The target is a hydrogenase maturation protease from Actinomycetes.

Target sequence: MTGRIVVIGVGNPLRGDDGVGPAVVEALRGRVPDDIALAVSDGEPGRMLELWRGADIAVVVEALLLHPARPGELHTLTAAEVAGRARGTASTHALGLGECLALAEALDLLPRKVIVHAVEVADVELGTGLSEPVRSALPELIERTATSVRRAGEENHQRRTSGGAPLP

Starting minibinder: DRRRRRRRRRDDDERNREMIDIAWRLARLAHRLPGHLRHLARRILEDLLERLEEAGRDDDVEEIRRLLRAR

A model of the two together, with the target as the first chain:
Amino acid sequence: MTGRIVVIGVGNPLRGDDGVGPAVVEALRGRVPDDIALAVSDGEPGRMLELWRGADIAVVVEALLLHPARPGELHTLTAAEVAGRARGTASTHALGLGECLALAEALDLLPRKVIVHAVEVADVELGTGLSEPVRSALPELIERTATSVRRAGEENHQRRTSGGAPLP
Amino acid sequence: DRRRRRRRRRDDDERNREMIDIAWRLARLAHRLPGHLRHLARRILEDLLERLEEAGRDDDVEEIRRLLRAR
């Protein structure tokens, strides 16, 4: 369908604060329309290319590992902002979301719109559970993500009613 | 059950075409990428070629490998 929207929670729930992306996706289940695709990925670039191929809008949620970090600090970034960062500023996983986005752009596989919601984290050590700063930021991160999804859905509805036949 | 088999074959064919498209883009463009993205592109490409071989797309895989050797 025109206007496909995908939400991708990037991270590893077994790596502390790196579980924040998946946690947001789980919080959205049942809270977004059924035609919104929800996915969790460990950030592996091939899988990311597959997940956003054919999407009109992709909303990505992830941990942003920085040294030094202000744990819990939230960012909303475009694909270009993430892809243009130095390795250290965009490296949240083994392969880094910034590298995936740069590659997708070079391959002409980026969706029309990519929105990245990130929360700063200080480490992603083995273990389950979110640190207190990240846990405290989680409600706002969920709300920012839900707002992006609602806005994307409204854009799709307006484009359908102004520019094309209704969906069956 | 013939309709279910036709749909599955069409879905598999579409997935293979998607993988071939991504693989061709990687093969054509990898050499122009920065070094770290080039290494990433090569890893993704090899995974796609293996999956395409498993799907019986040996001719497509060989053509892509031929391009890679020419670069």

Every structure and every effect on binding described here is computed, not measured.

Trial 1 places R25F in the binder and greatly weakens predicted binding. In the template, the best design so far, R25 hydrogen-bonds to the backbone of target L107 and D108 and rests against L107 and L109. Phenylalanine has neither charge nor donor groups, which may be why no reliable complex emerges.

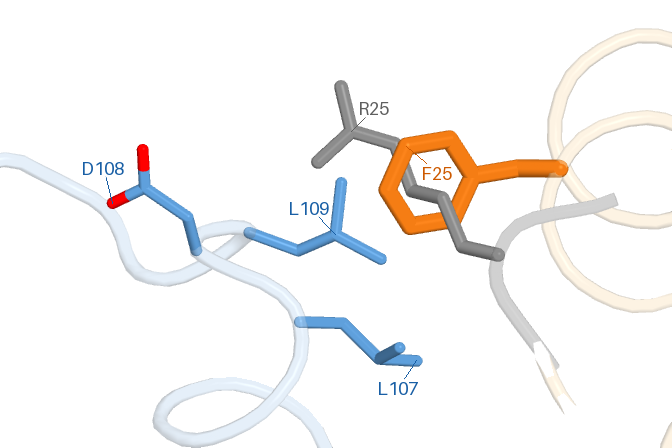
R25F near target L107, D108 and L109, with the old side chain gray, the new one orange and target residues blue. Dashes in these pictures mark polar contacts in a single prediction; the text counts only contacts that most of the models share.

In trial 2, modelled engagement by the R25E/L26Y/L37M variant falls sharply. Binder L26 normally covers target L103 and L107, and binder L37 meets target E99 and A102. The variant has no dependable pose. Glutamate near target D108 is a plausible culprit, but the substitutions are not separated.

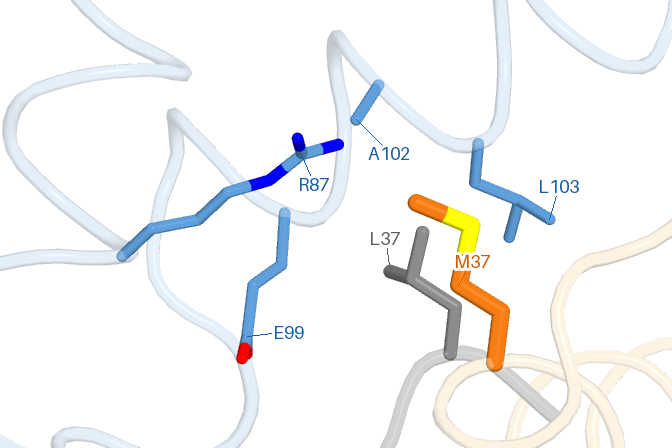
L37M beside target R87, E99, A102 and L103.

Trial 3, L26V, gives a binder predicted to be equivalent to the template. The shorter valine leaves target L103 and only grazes L107, while binder I22 loses target R53. Leucine's full reach seems dispensable, though L26 stays.

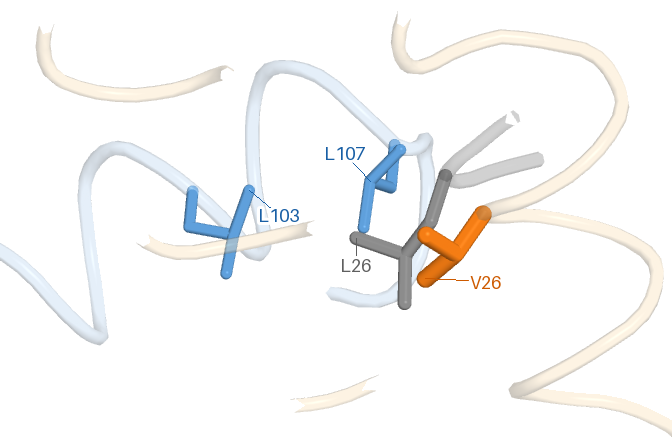
L26V facing target L103 and L107.

For I22A/L26F, trial 4, the computed effect on binding is strongly unfavorable. Alanine removes most of the side chain lying against target R53, and phenylalanine may crowd target L103 and L107. Without a trustworthy pose, both explanations are conjecture.

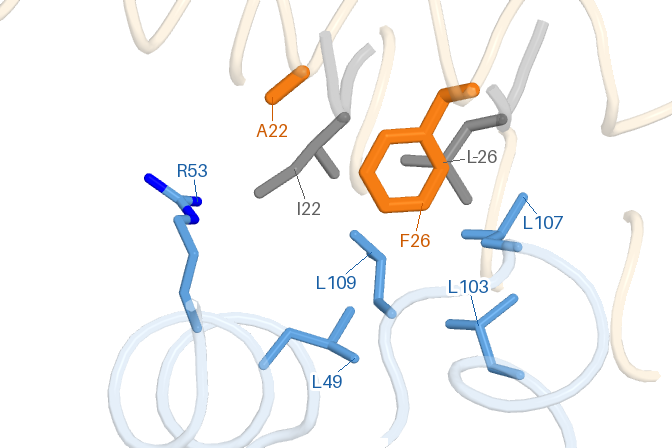
I22A/L26F with target L49, R53, L103, L107 and L109.

Trial 5 introduces I22R/L37Y/L40W, which greatly weakens predicted binding. Template L40 sits against target P45, E99 and L103, with binder L37 alongside. Larger rings may not fit there, and arginine could repel target R53, but the variant cannot be placed with confidence.

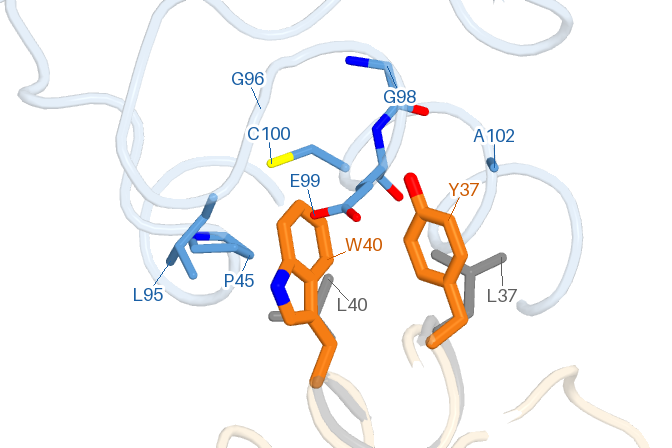
L37Y/L40W, overlaid on the template's pose, near target P45, E99 and A102.

With R3K/L26I/R51Q, trial 6, expected engagement is about unchanged, and the template stands. Binder position 3 has no steady partner, I26 only brushes target L107, and binder I22 again loses target R53. Glutamine gives up R51's salt bridge to target E50, suggesting that this pair is not essential.

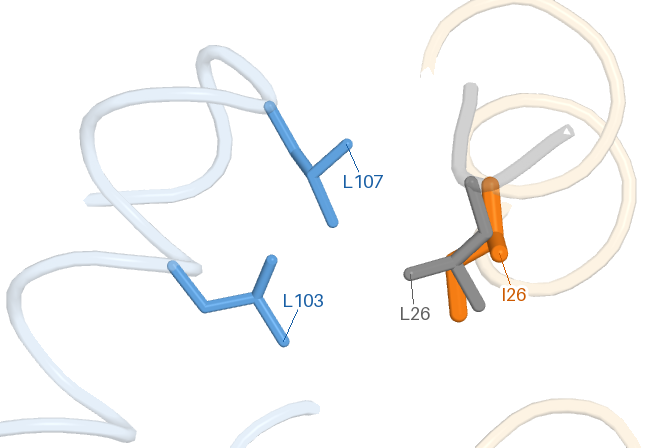
L26I beside target L103 and L107.

Trial 7, E18N/L33Y/R43E, yields a comparable binder by prediction and is not kept. Asparagine trades a salt bridge to target R53 for a hydrogen bond, which may compensate. Tyrosine loses the binder loop's faint contact with target L103 and A106, and binder position 43 remains unengaged.

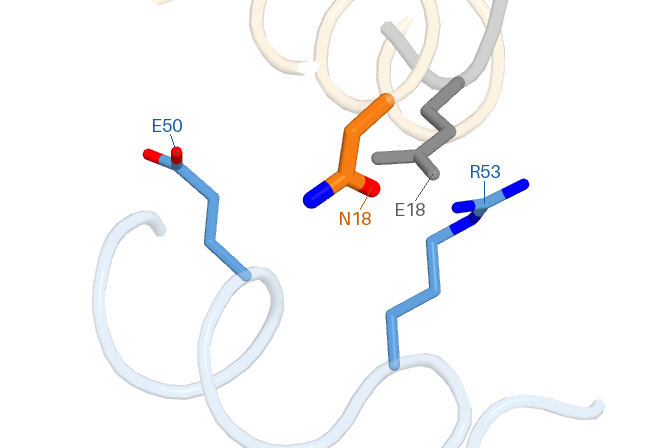
E18N with target E50 and R53.

For R25K, trial 8, the computed effect on binding is essentially null. Lysine keeps the hydrogen bond to the backbone of target L107 and the contact with L109, but loses the bond to D108. A flexible, positively charged donor apparently suffices. The template retains arginine.

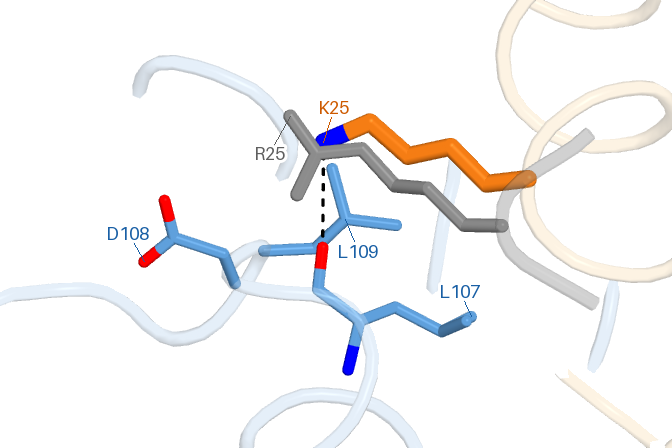
R25K next to target L107, D108 and L109.

Trial 9 puts E18D/R25F/R51M in the binder and severely weakens modelled binding. The substitutions alter the salt-bridge partners of target R53 and E50, and no reliable pose results. Since R25F alone does similar damage, little can be learned about the other two.

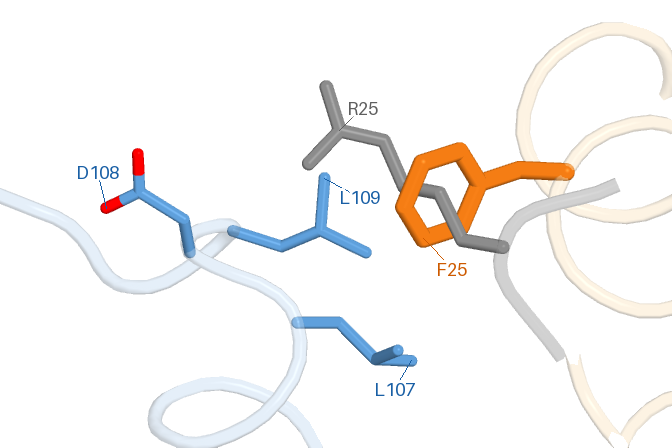
R25F beside target L107, D108 and L109.

In trial 10, predicted engagement by D21P/L37E drops steeply. Proline removes the carboxylate that pairs with target R53 and may distort the binder's first helix, while glutamate brings a like charge toward target E99. Either could explain the lack of a credible complex.

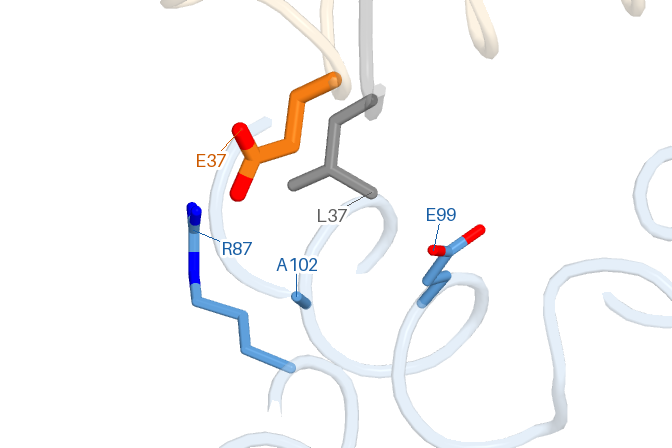
L37E near target R87, E99 and A102.

Trial 11, L29R, makes a better binder in the prediction and becomes the template. Leucine simply lies against target L107. Arginine preserves that contact, hydrogen-bonds to the same residue's backbone and forms a salt bridge with target D108. Its long stem and charged tip seem to suit this boundary between a hydrophobic helix end and an acidic loop residue.

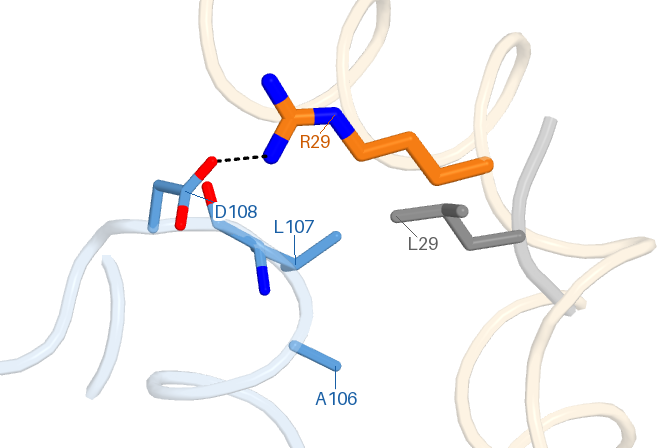
L29R with target A106, L107 and D108.

For M19N/I22L/R43M, trial 12, the expected effect on binding is unfavorable. In this template I22 nestles against target L49, E50 and R53, whereas leucine only skims R53 and L109. Binder position 19 loses its light touch on target E50, position 43 leaves target L95, and binder R25 loses its bond to target D108. Poorer packing probably contributes, though no substitution is isolated.

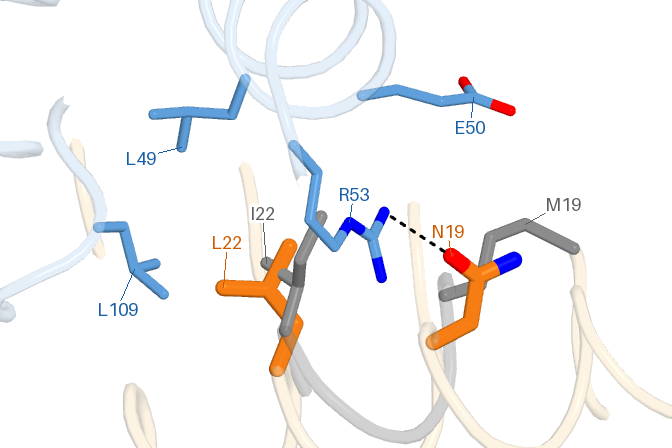
M19N/I22L near target L49, E50, R53 and L109.

Trial 13 introduces M19Q/I44V, which strengthens predicted binding, and both substitutions are carried forward. Where methionine hardly reaches target E50, glutamine lies against it and donates a hydrogen bond. Valine makes lighter contact than isoleucine with target P45 and G46. The new polar contact is the likelier benefit, but neither change is tested alone.

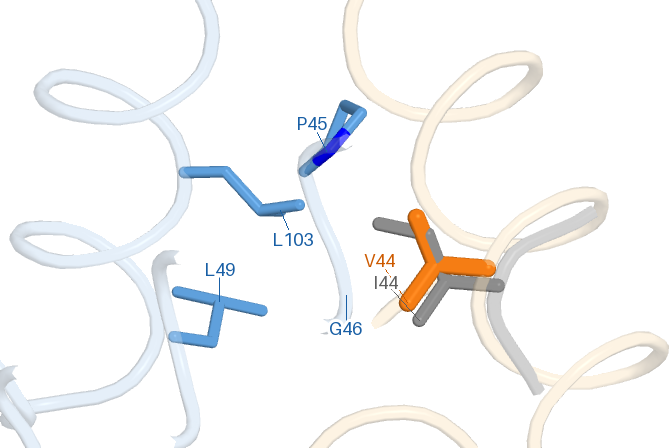
I44V among target P45, G46, L49 and L103.

In trial 14, modelled engagement by the R25H variant wanes. Histidine keeps the backbone bond to target L107 but not to D108, and binder R29 loses its salt bridge to target D108 and its bond to target A106. Lysine, with the same direct contacts as histidine, is tolerated in the earlier template, so charge or the disturbance of R29 may be the difference.

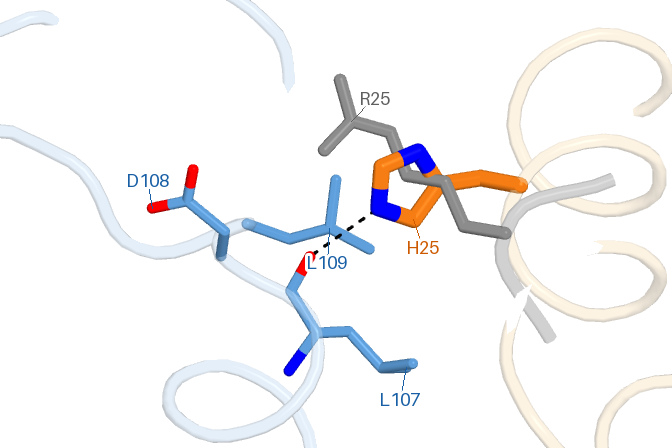
R25H facing target L107, D108 and L109.

Trial 15, E18A/L26P/L40M, gives a far poorer binder by prediction. The replaced residues contact target R53, the L103 and L107 pair, and the surface around P45. Proline within the first helix is the obvious suspect, although there is no dependable pose to confirm it.

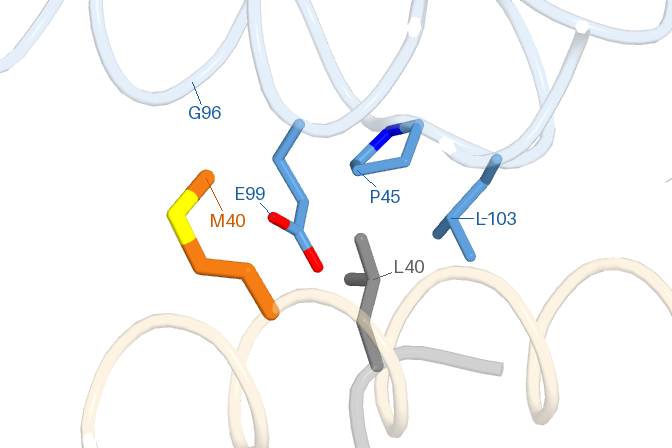
L40M with target P45, G96, E99 and L103.

For E18T/L26I/L33M, trial 16, the computed effect on binding is favorable, and all three enter the template. Threonine keeps contact with target R53, adds a hydrogen bond to it and reaches E50. Methionine spreads over target L103, A106 and L107, a patch that binder L33 only grazes. I26 relinquishes target L103, while binder L37 gains it. L26I brings no evident gain in trial 6, so the other two plausibly matter more.

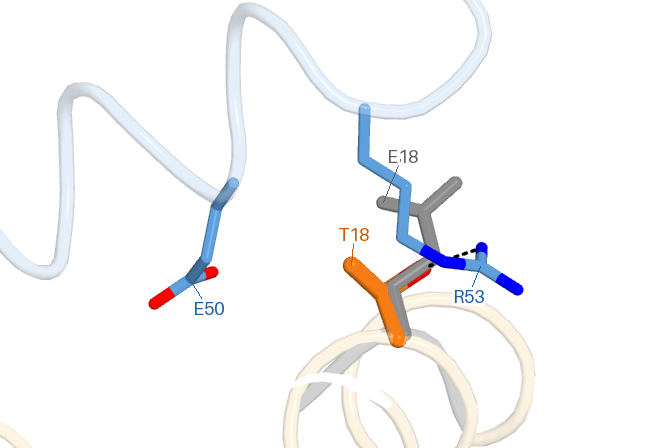
E18T beside target E50 and R53.

Trial 17 places I26M/D47W in the binder and weakens predicted binding. Methionine regains target L103, and tryptophan replaces a like charge near target E44 with packing against E44 and G46. These contacts look helpful and do not explain the loss.

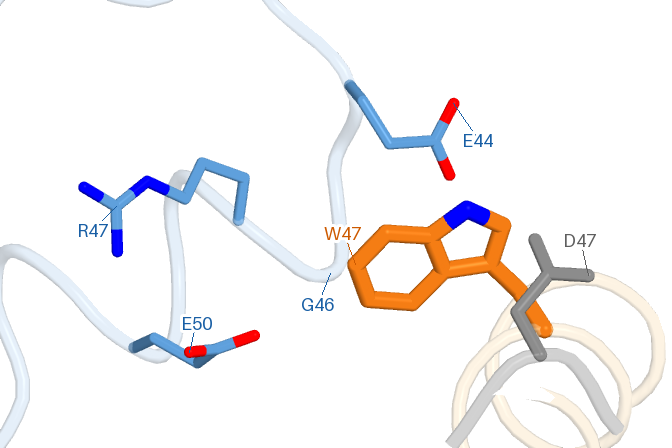
D47W near target E44, G46, R47 and E50.

With R3K/R6P/D11A, trial 18, expected engagement stays about level, and the template is unchanged. None of these binder positions steadily contacts the target before or after, which probably explains why even proline is tolerated.

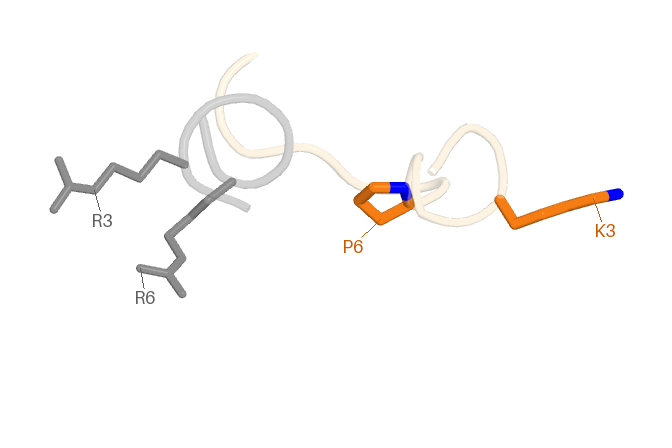
R3K/R6P, with the template overlaid on the variant's pose and no target residue close enough to draw.

The best design is that of trial 16, carrying E18T/M19Q/L26I/L29R/L33M/I44V. Its interface is modelled with confidence, and it is predicted to bind far better than the start.

Final sequence: DRRRRRRRRRDDDERNRTQIDIAWRIARRAHRMPGHLRHLARRVLEDLLERLEEAGRDDDVEEIRRLLRAR

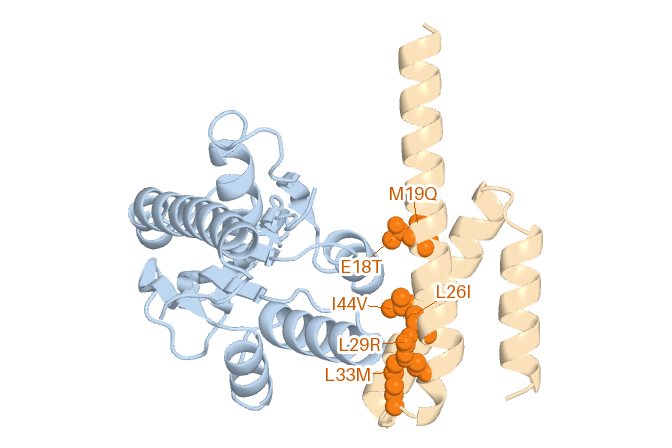
The final complex, with the target pale blue, the binder pale orange and side chains that differ from the start as orange spheres.

The predictions favor a binder that covers the target's hydrophobic patch with aliphatic side chains and meets its edges with polar ones. Binder I26, M33, L37, L40 and V44 together cover target P45, A102, L103, A106 and L107, while binder I22 rests on target L49 and E50. Position 26 accepts leucine, valine or isoleucine. Near target L107 and D108, long cationic donors are favored: arginine or lysine at binder position 25, and arginine at 29. Target E50 and R53 are served by hydrogen bonds from binder Q19 and T18 and by salt bridges from binder R15 and D21.

The clearest things to avoid are phenylalanine and histidine at binder position 25. Aromatic rings at 26, 37 or 40, glutamate at 25 or 37, proline at 21 or 26, and replacement of I22 also accompany poorer predicted binding, though only in combinations. Extra contact alone, as I26M/D47W shows, does not ensure a better prediction.